A tryptophan on a β-strand marks this site on the PDDEXK-like domain of a putative exodeoxyribonuclease 8 from Liquorilactobacillus. The starting design, a 75-residue minibinder, pairs a strand of its own with that strand and reaches the neighboring helices. All structures and binding effects here, however plausible, are computed rather than measured.

Target sequence: MIATLEEEPLFQKAYMPGEKEKIVTGEIDGVKWKGKIDSLNLEKRYFCDLKTTADIHKKIWNPEYRQWQNFVQAYGYFTQITLYKELIKQTFGVDCTPFIFAVSKQATPDKMAIKFTSGDDVAELSYAMTELKEKEHHMLAVLNGEEKPTMCGKCDYCRSVKHLTDFVSASAIEVE

Starting binder: DEYERMRRELRRLAREFLDSDDEDESVELHDQVKDLMRELYGDDEFDPDDIGQILADPNGNIAIFNRGRMFVLPN

Here is the predicted structure of the unmutated complex.
């Protein structure tokens, strides 16, 4: 899959010059974060992230927002990108422009180079950070016993602590 | 059981990743976390190429962020 991208001049120009697998750390509202950046070019102030998806053009159901979205929206990549920008800034002191290079898992792989420079993209990155902080604090407060769970039973936290206590009727499986 | 043993190992590796101040060691630990996540959860709920961030709160609870979701590893 990545071999499909390696032949592309844009990938060779943007992705390949960066330092690979760079570790970043930071703190967001008192919580320590640590992550790994796929390709980071501090000199030119940008970074690139590699993504795979089944089909770049297929809409994906997002149960959290109850809507059909593209893979960048549905898989929370606006959130990941805004988080990476913040961690890079805290680790290296540089505000870096994000790019995604995507490849599909199809037999003949599809590919796309993605940027986040439109006004709508910038607004969505900003909103994503605010939402992340809210969700982070709520989930951590629940884990620390400071709030009661308000979860639907189907979110990441609820699934992570779920146990099978009895059988559910096949026809009664809740859908959203 | 085996699932709970693997979850405890995942938490241990994630803690070591968070605590490491050596870049090469951190990259290796990140790969080990990714491999164990894949073994525990498969590819349906998580993207093995997209484990980018691990977090810990002040009380030592750990979560792994993937595809906009937190995989919580409670203490």
């Amino acid at each position: 899959m990545i071999a499909t991208l390696e032949e592309e001049p844009l990938f060779q120009k943007a992705y390949m010059p960066g330092e690979k697998e760079k570790i970043v750390t930071g703190e967001i509202d008192g919580v320590k974060w640590k992550g790994k950046i796929d390709s980071l070019n501090l000199e030119k102030r940008y970074f690139c992230d590699l993504k795979t998806t089944a089909d770049i053009h297929k809409k994906i159901w997002n149960p959290e927002y109850r809507q059909w979205q593209n893979f960048v929206q549905a898989y929370g990549y606006f959130t990941q990108i805004t988080l990476y920008k913040e961690l890079i800034k805290q680790t290296f002191g540089v505000d870096c422009t994000p790019f995604i290079f995507a490849v599909s898992k199809q037999a003949t792989p599809d590919k796309m180079a993605i940027k986040f420079t439109s006004g709508d993209d910038v607004a969505e990155l900003s909103y994503a950070m605010t939402e992340l902080k809210e969700k982070e604090h709520h989930m951590l407060a629940v884990l620390n016993g400071e709030e009661k769970p308000t979860m639907c039973g189907k979110c990441d936290y609820c699934r992570s602590v779920k146990h099978l206590t009895d059988f559910v009727s096949a026809s009664a499986i809740e859908v959203e | 059981d085996e699932y709970e043993r693997m979850r405890r190992e995942l938490r241990r590796l994630a803690r070591e990743f968070l605590d490491s101040d050596d870049e090469d060691e951190s990259v290796e630990l990140h790969d080990q976390v990714k491999d164990l996540m894949r073994e525990l959860y498969g590819d349906d709920e998580f993207d093995p190429d997209d484990i980018g961030q691990i977090l810990a709160d002040p009380n030592g609870n750990i979560a792994i962020f993937n595809r906009g979701r937190m995989f919580v590893l409670p203490n």

Mutations are always in the binder, and each round is compared with the parent sequence, the best design so far.

In round 1, the R7S/A56L/G68D variant is predicted to bind about as well as the parent sequence, which stays. Leu56 and Asp68 preserve backbone hydrogen bonds to the target's Lys32 and Tyr75, respectively, and such bonds need no particular side chain. Ser7 gives up only a glancing contact.

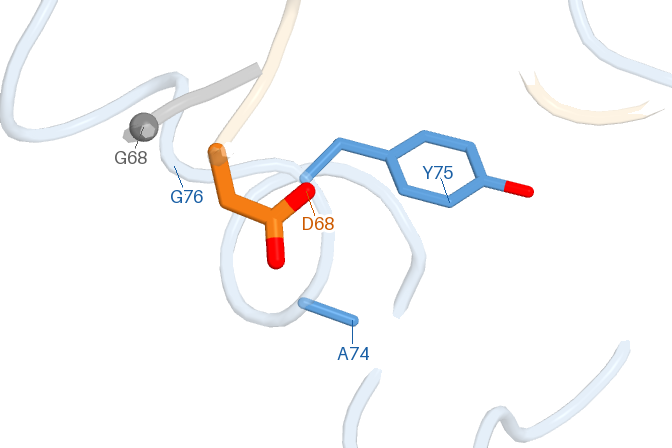
G68D beside target Ala74, Tyr75 and Gly76, with the old side chain gray, the new one orange and target residues blue. Only one of the repeated predictions is pictured each time, with dashes for its possible hydrogen bonds; the text counts only contacts that most of the models share.

For round 2, calculations indicate that Y3R is neutral toward complex formation, and it is not kept. Neither tyrosine nor arginine at this first-helix position touches the target consistently.

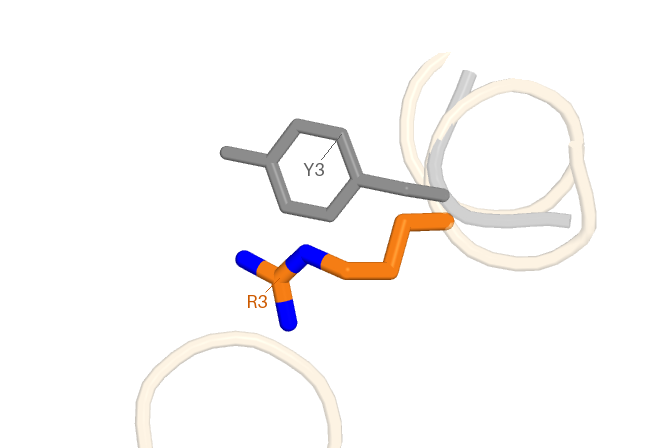
Y3R, with no target residue near enough to draw.

In round 3, the predicted effect of R7K/F17I/R67I on target engagement is a large reduction, so it is discarded. In the parent, the binder's Phe17 rests against target Ile23, Lys34 and Gly35, and its Arg67 against target Tyr75. The variant cannot be placed reliably, leaving no new contacts to explain the loss.

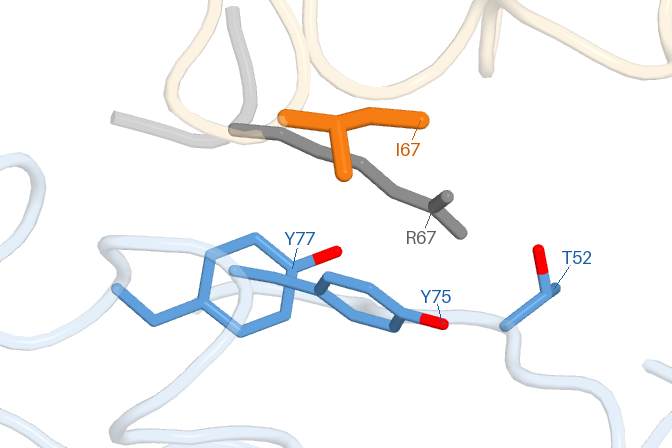
R67I with target Thr52, Tyr75 and Tyr77.

Round 4's F17T/L55N/N61Q appears detrimental to predicted binding and is dropped. Thr17 keeps the backbone bond to target Lys34 but loses the ring's contacts. Asn55 puts a polar amide against the target's nonpolar Val31 and Trp33, while Gln61 still meets target Leu143. Either of the first two changes could plausibly be costly.

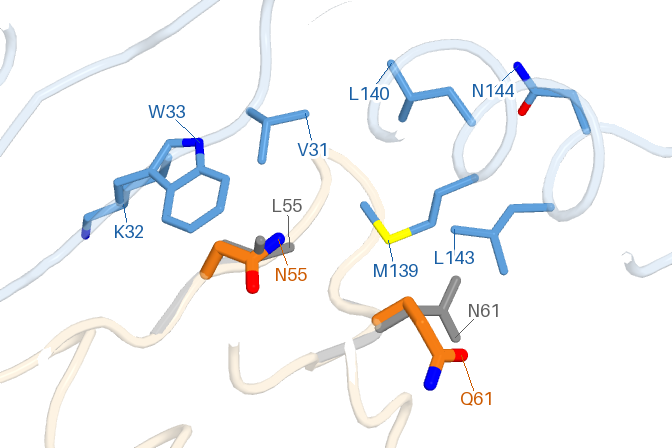
L55N/N61Q near target Val31, Trp33 and Leu143.

In round 5's S26A/L55F/V72I variant, the binder's modelled hold is weaker, and the parent stands. Phe55 additionally reaches target Met139, but Ala26 cannot make serine's hydrogen bond to target Lys34, and Ile72 loses touch with target Leu143 and Tyr157. The larger nonpolar side chains may fit less well, though the lost bond could also be responsible.

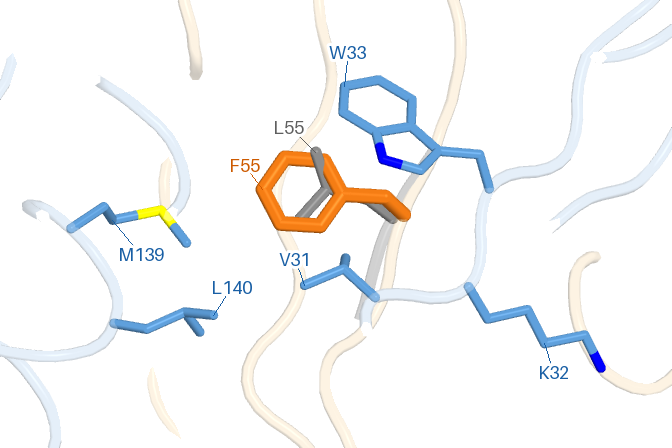
L55F with target Val31, Trp33 and Met139.

In round 6, the R69K variant is predicted to be as good a binder as the parent and is not adopted. The salt bridge to target Asp156 disappears, but so does the proximity to the like-charged target Arg159. The two effects may cancel, or both may be small.

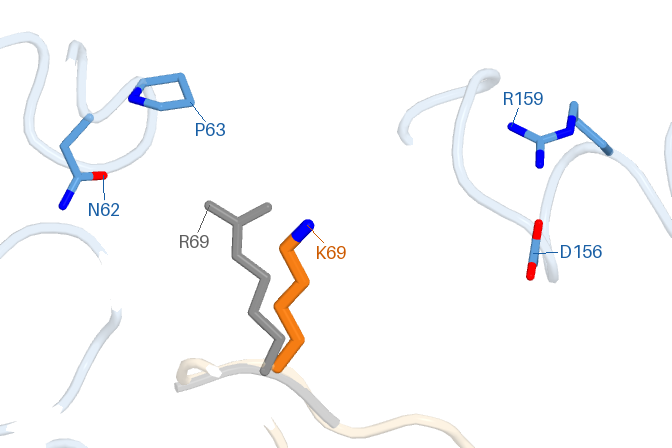
R69K near target Asp156 and Arg159.

For round 7, calculations indicate that S20V/D57L/G68H disfavors complex formation, so the parent stays. Val20 keeps its backbone bond to target Lys34, and Leu57 trades target Leu140 for Met139 and Leu143. His68 loses the backbone bond to target Tyr75, a possible cause, although aspartate has already shown that glycine is not required for that bond.

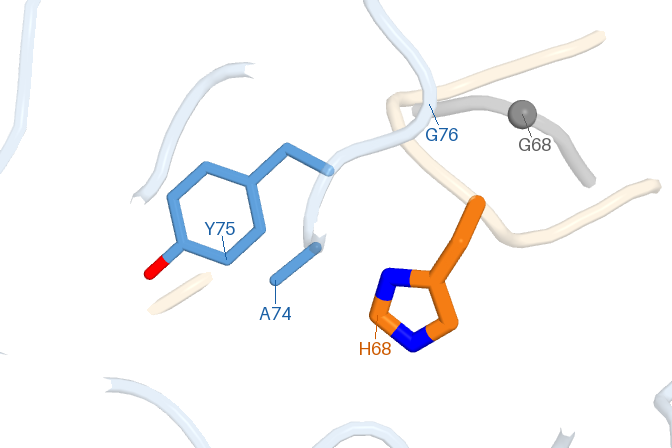
G68H beside target Ala74, Tyr75 and Gly76.

In round 8, Q53V improves predicted target engagement and becomes the parent sequence. Valine retains glutamine's contacts with target Trp33, Leu83 and Tyr84 while giving up the hydrogen bond to Tyr84. A β-branched, nonpolar side chain probably suits both the binder's strand and this largely hydrophobic pocket.

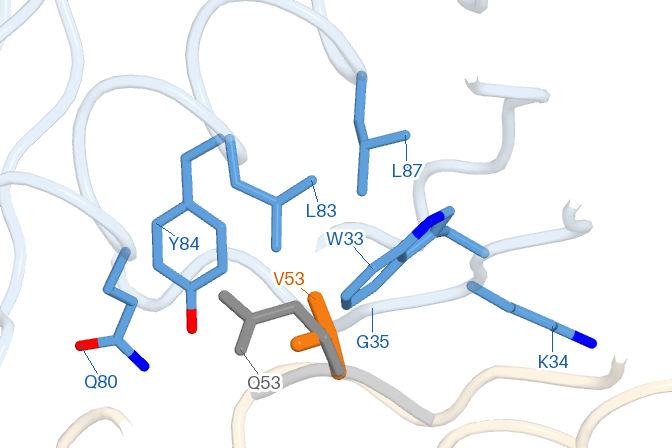
Q53V among target Trp33, Leu83 and Tyr84.

Round 9's E23D appears inconsequential for predicted binding and is set aside. The shorter acid still touches target Ile23 but loses the bond to its backbone and the salt bridge with target Lys22. These polar links seem to contribute little.

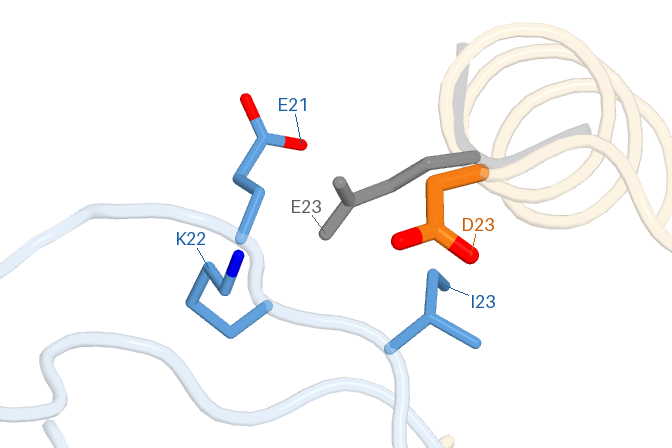
E23D with target Glu21, Lys22 and Ile23.

In round 10's G52P/I54F/R69K variant, the computed hold is essentially unchanged, as is the parent. Pro52 makes no lasting contact, and Phe54 maintains the backbone pairing with target Lys34. Lys69 again abandons target Asp156, which now engages the binder's Tyr3 and Arg7.

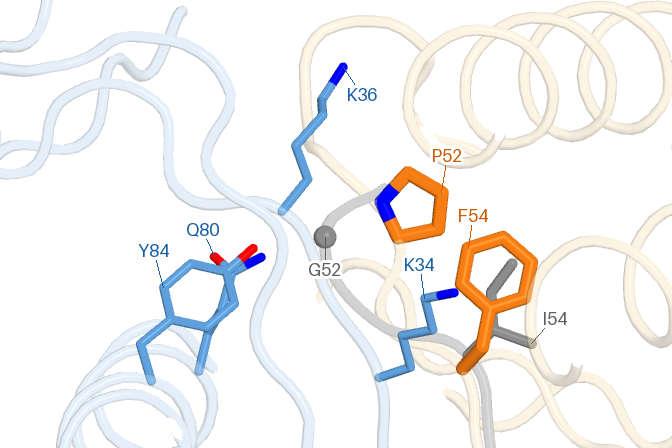
G52P/I54F near target Lys34, Lys36, Gln80 and Tyr84.

In round 11, the I54V/D57W/M70W variant is predicted to be a better binder and is carried forward. Val54 preserves the strand pairing. Where Asp57 met only target Leu140, Trp57 also covers Val31, Met139 and Leu143 and hydrogen-bonds to the backbone of Glu136. Trp70 keeps methionine's contacts with target Trp33 and Met139 and adds Leu132, Lys135 and Glu136. Burying more of this nonpolar helix face is a likely explanation, but no single mutation can take the credit.

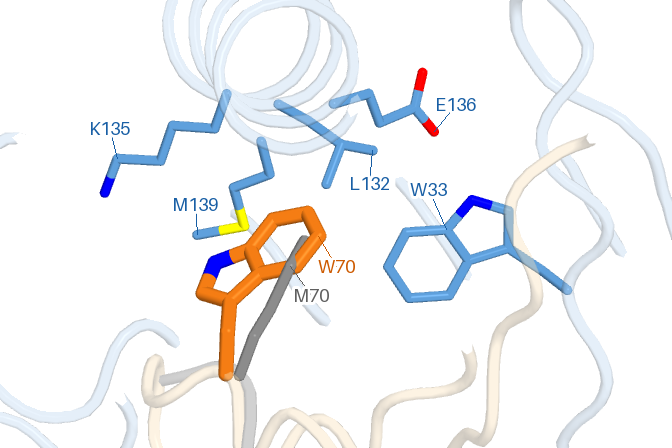
M70W with target Trp33, Leu132, Lys135, Glu136 and Met139.

For round 12, calculations indicate that H30Y/I51S/G52F favors complex formation, making it the new parent. Tyr30 lies against target Lys36, as histidine did. Phe52 loses glycine's backbone bond to that lysine and only brushes the target. Ser51, replacing an isoleucine with no regular partner, hydrogen-bonds to target Lys51, Gln80 and Tyr84. A small hydroxyl seems well suited to this polar cluster, though its contribution is not isolated.

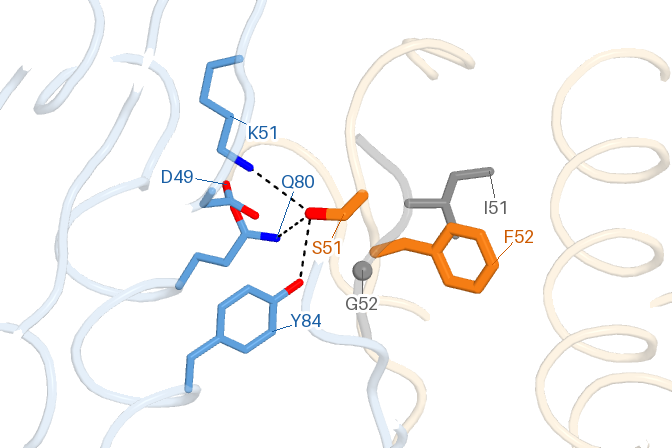
I51S/G52F near target Asp49, Lys51, Gln80 and Tyr84.

In round 13, R67I leaves predicted engagement comparable to the parent's and is not retained. Isoleucine stays against target Tyr75 but loses arginine's hydrogen bonds to target Tyr77 and the Thr52 backbone. This tolerance, with that of R7S earlier, points to F17I as the likelier problem in round 3, although the parent has since changed.

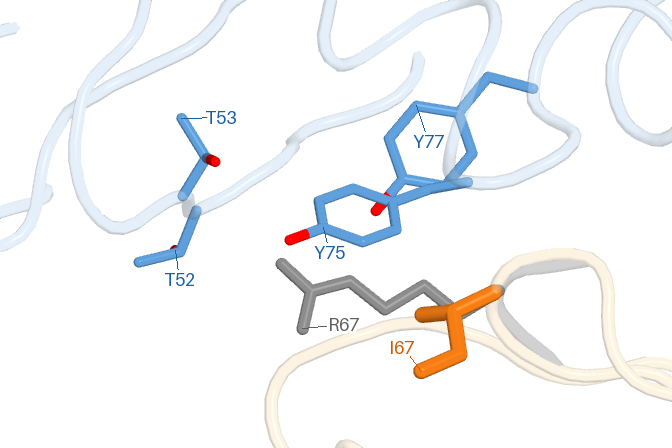
R67I with target Thr52, Thr53, Tyr75 and Tyr77.

Round 14's F17Y/E23D/E28R appears to make little difference to predicted binding, and the parent remains. Tyr17 loses target Ile23 but still lies along target Lys34, suggesting that either aromatic ring serves here. Asp23 sheds the same polar links as before, and position 28 stays clear of the target.

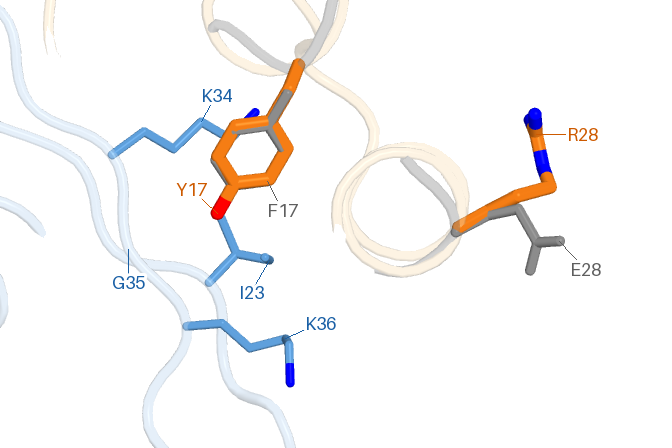
F17Y/E28R with target Ile23, Lys34, Gly35 and Lys36.

In round 15's L18V/Y30E/D50Y variant, the modelled hold is weaker, so it is rejected. Val18 keeps the backbone bond to target Lys32, and Glu30 gains a salt bridge with target Lys36. Tyr50, however, loses aspartate's salt bridge to target Lys51 and hydrogen bond to target Tyr77, and finds nothing in return. That loss is a plausible cause, though removing the ring at position 30 may also matter.

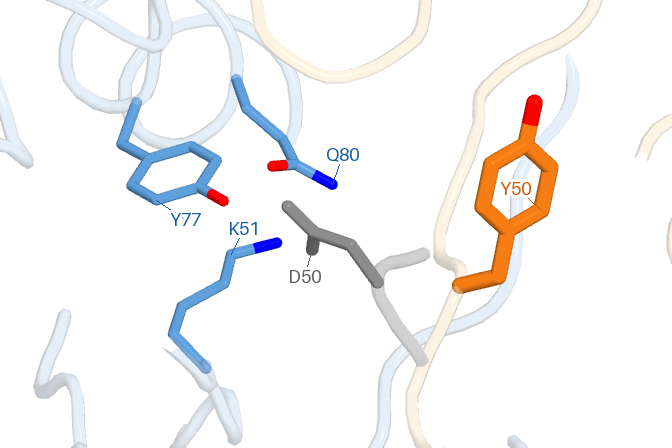
D50Y near target Lys51, Tyr77 and Gln80.

In round 16, the V53E/A56M/W57D variant is predicted to match the parent, which is retained. Glu53 stays in the pocket beside target Trp33 and hydrogen-bonds to target Gln80 and Tyr84, while Met56 keeps the backbone pairing. Asp57 falls back to target Leu140 alone. The new bonds may offset that loss, or Trp57 may matter less than its broad footprint suggests.

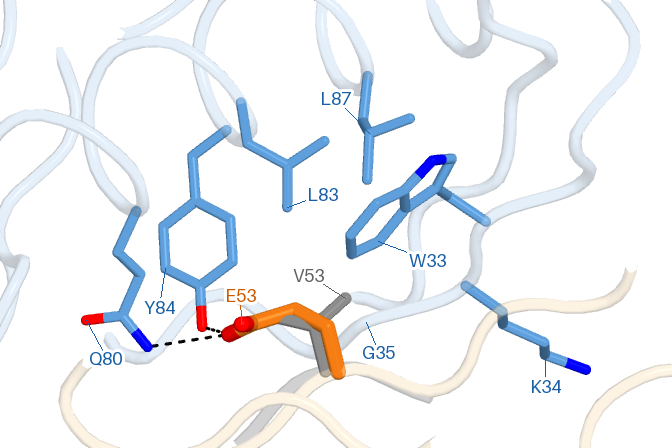
V53E among target Trp33, Gln80, Leu83 and Tyr84.

The best design overall is the round 12 variant, H30Y/I51S/G52F/Q53V/I54V/D57W/M70W relative to the start. It is predicted to bind far better than the starting design, with a confidently modelled interface.

Final binder: DEYERMRRELRRLAREFLDSDDEDESVELYDQVKDLMRELYGDDEFDPDDSFVVLAWPNGNIAIFNRGRWFVLPN

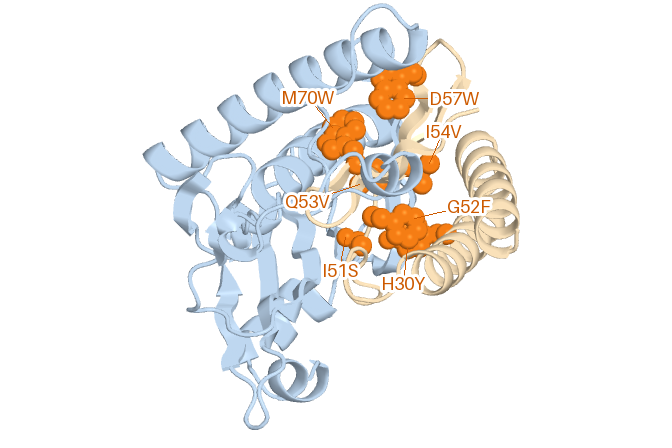
The final complex, with the target pale blue, the binder pale orange and side chains that differ from the start as orange spheres.

For this target, the predictions favor a binder that pairs with the backbone of target Lys32 and Lys34 through positions 54 and 56, where side chains can vary, and surrounds target Trp33 with nonpolar groups. In the binder, that means Val53, Leu55, Phe65 and Trp70, with Trp57 extending the cover. Valine at 53 is the only individually demonstrated gain, yet neither it nor Trp57 appears indispensable, since acids at both positions are tolerated together. The models also favor an aromatic ring at binder position 17, along target Lys34, and small polar groups, Asp50 and Ser51, facing target Lys51 and its neighbors.

The salt bridges from binder positions 23 and 69 and the hydrogen bonds from 67 seem expendable. The changes to avoid, all inferred from combined mutations, are a nonaromatic residue at 17, asparagine or phenylalanine at 55, a bulky neutral residue in place of Asp50, and anything at 68 that breaks the backbone bond to target Tyr75.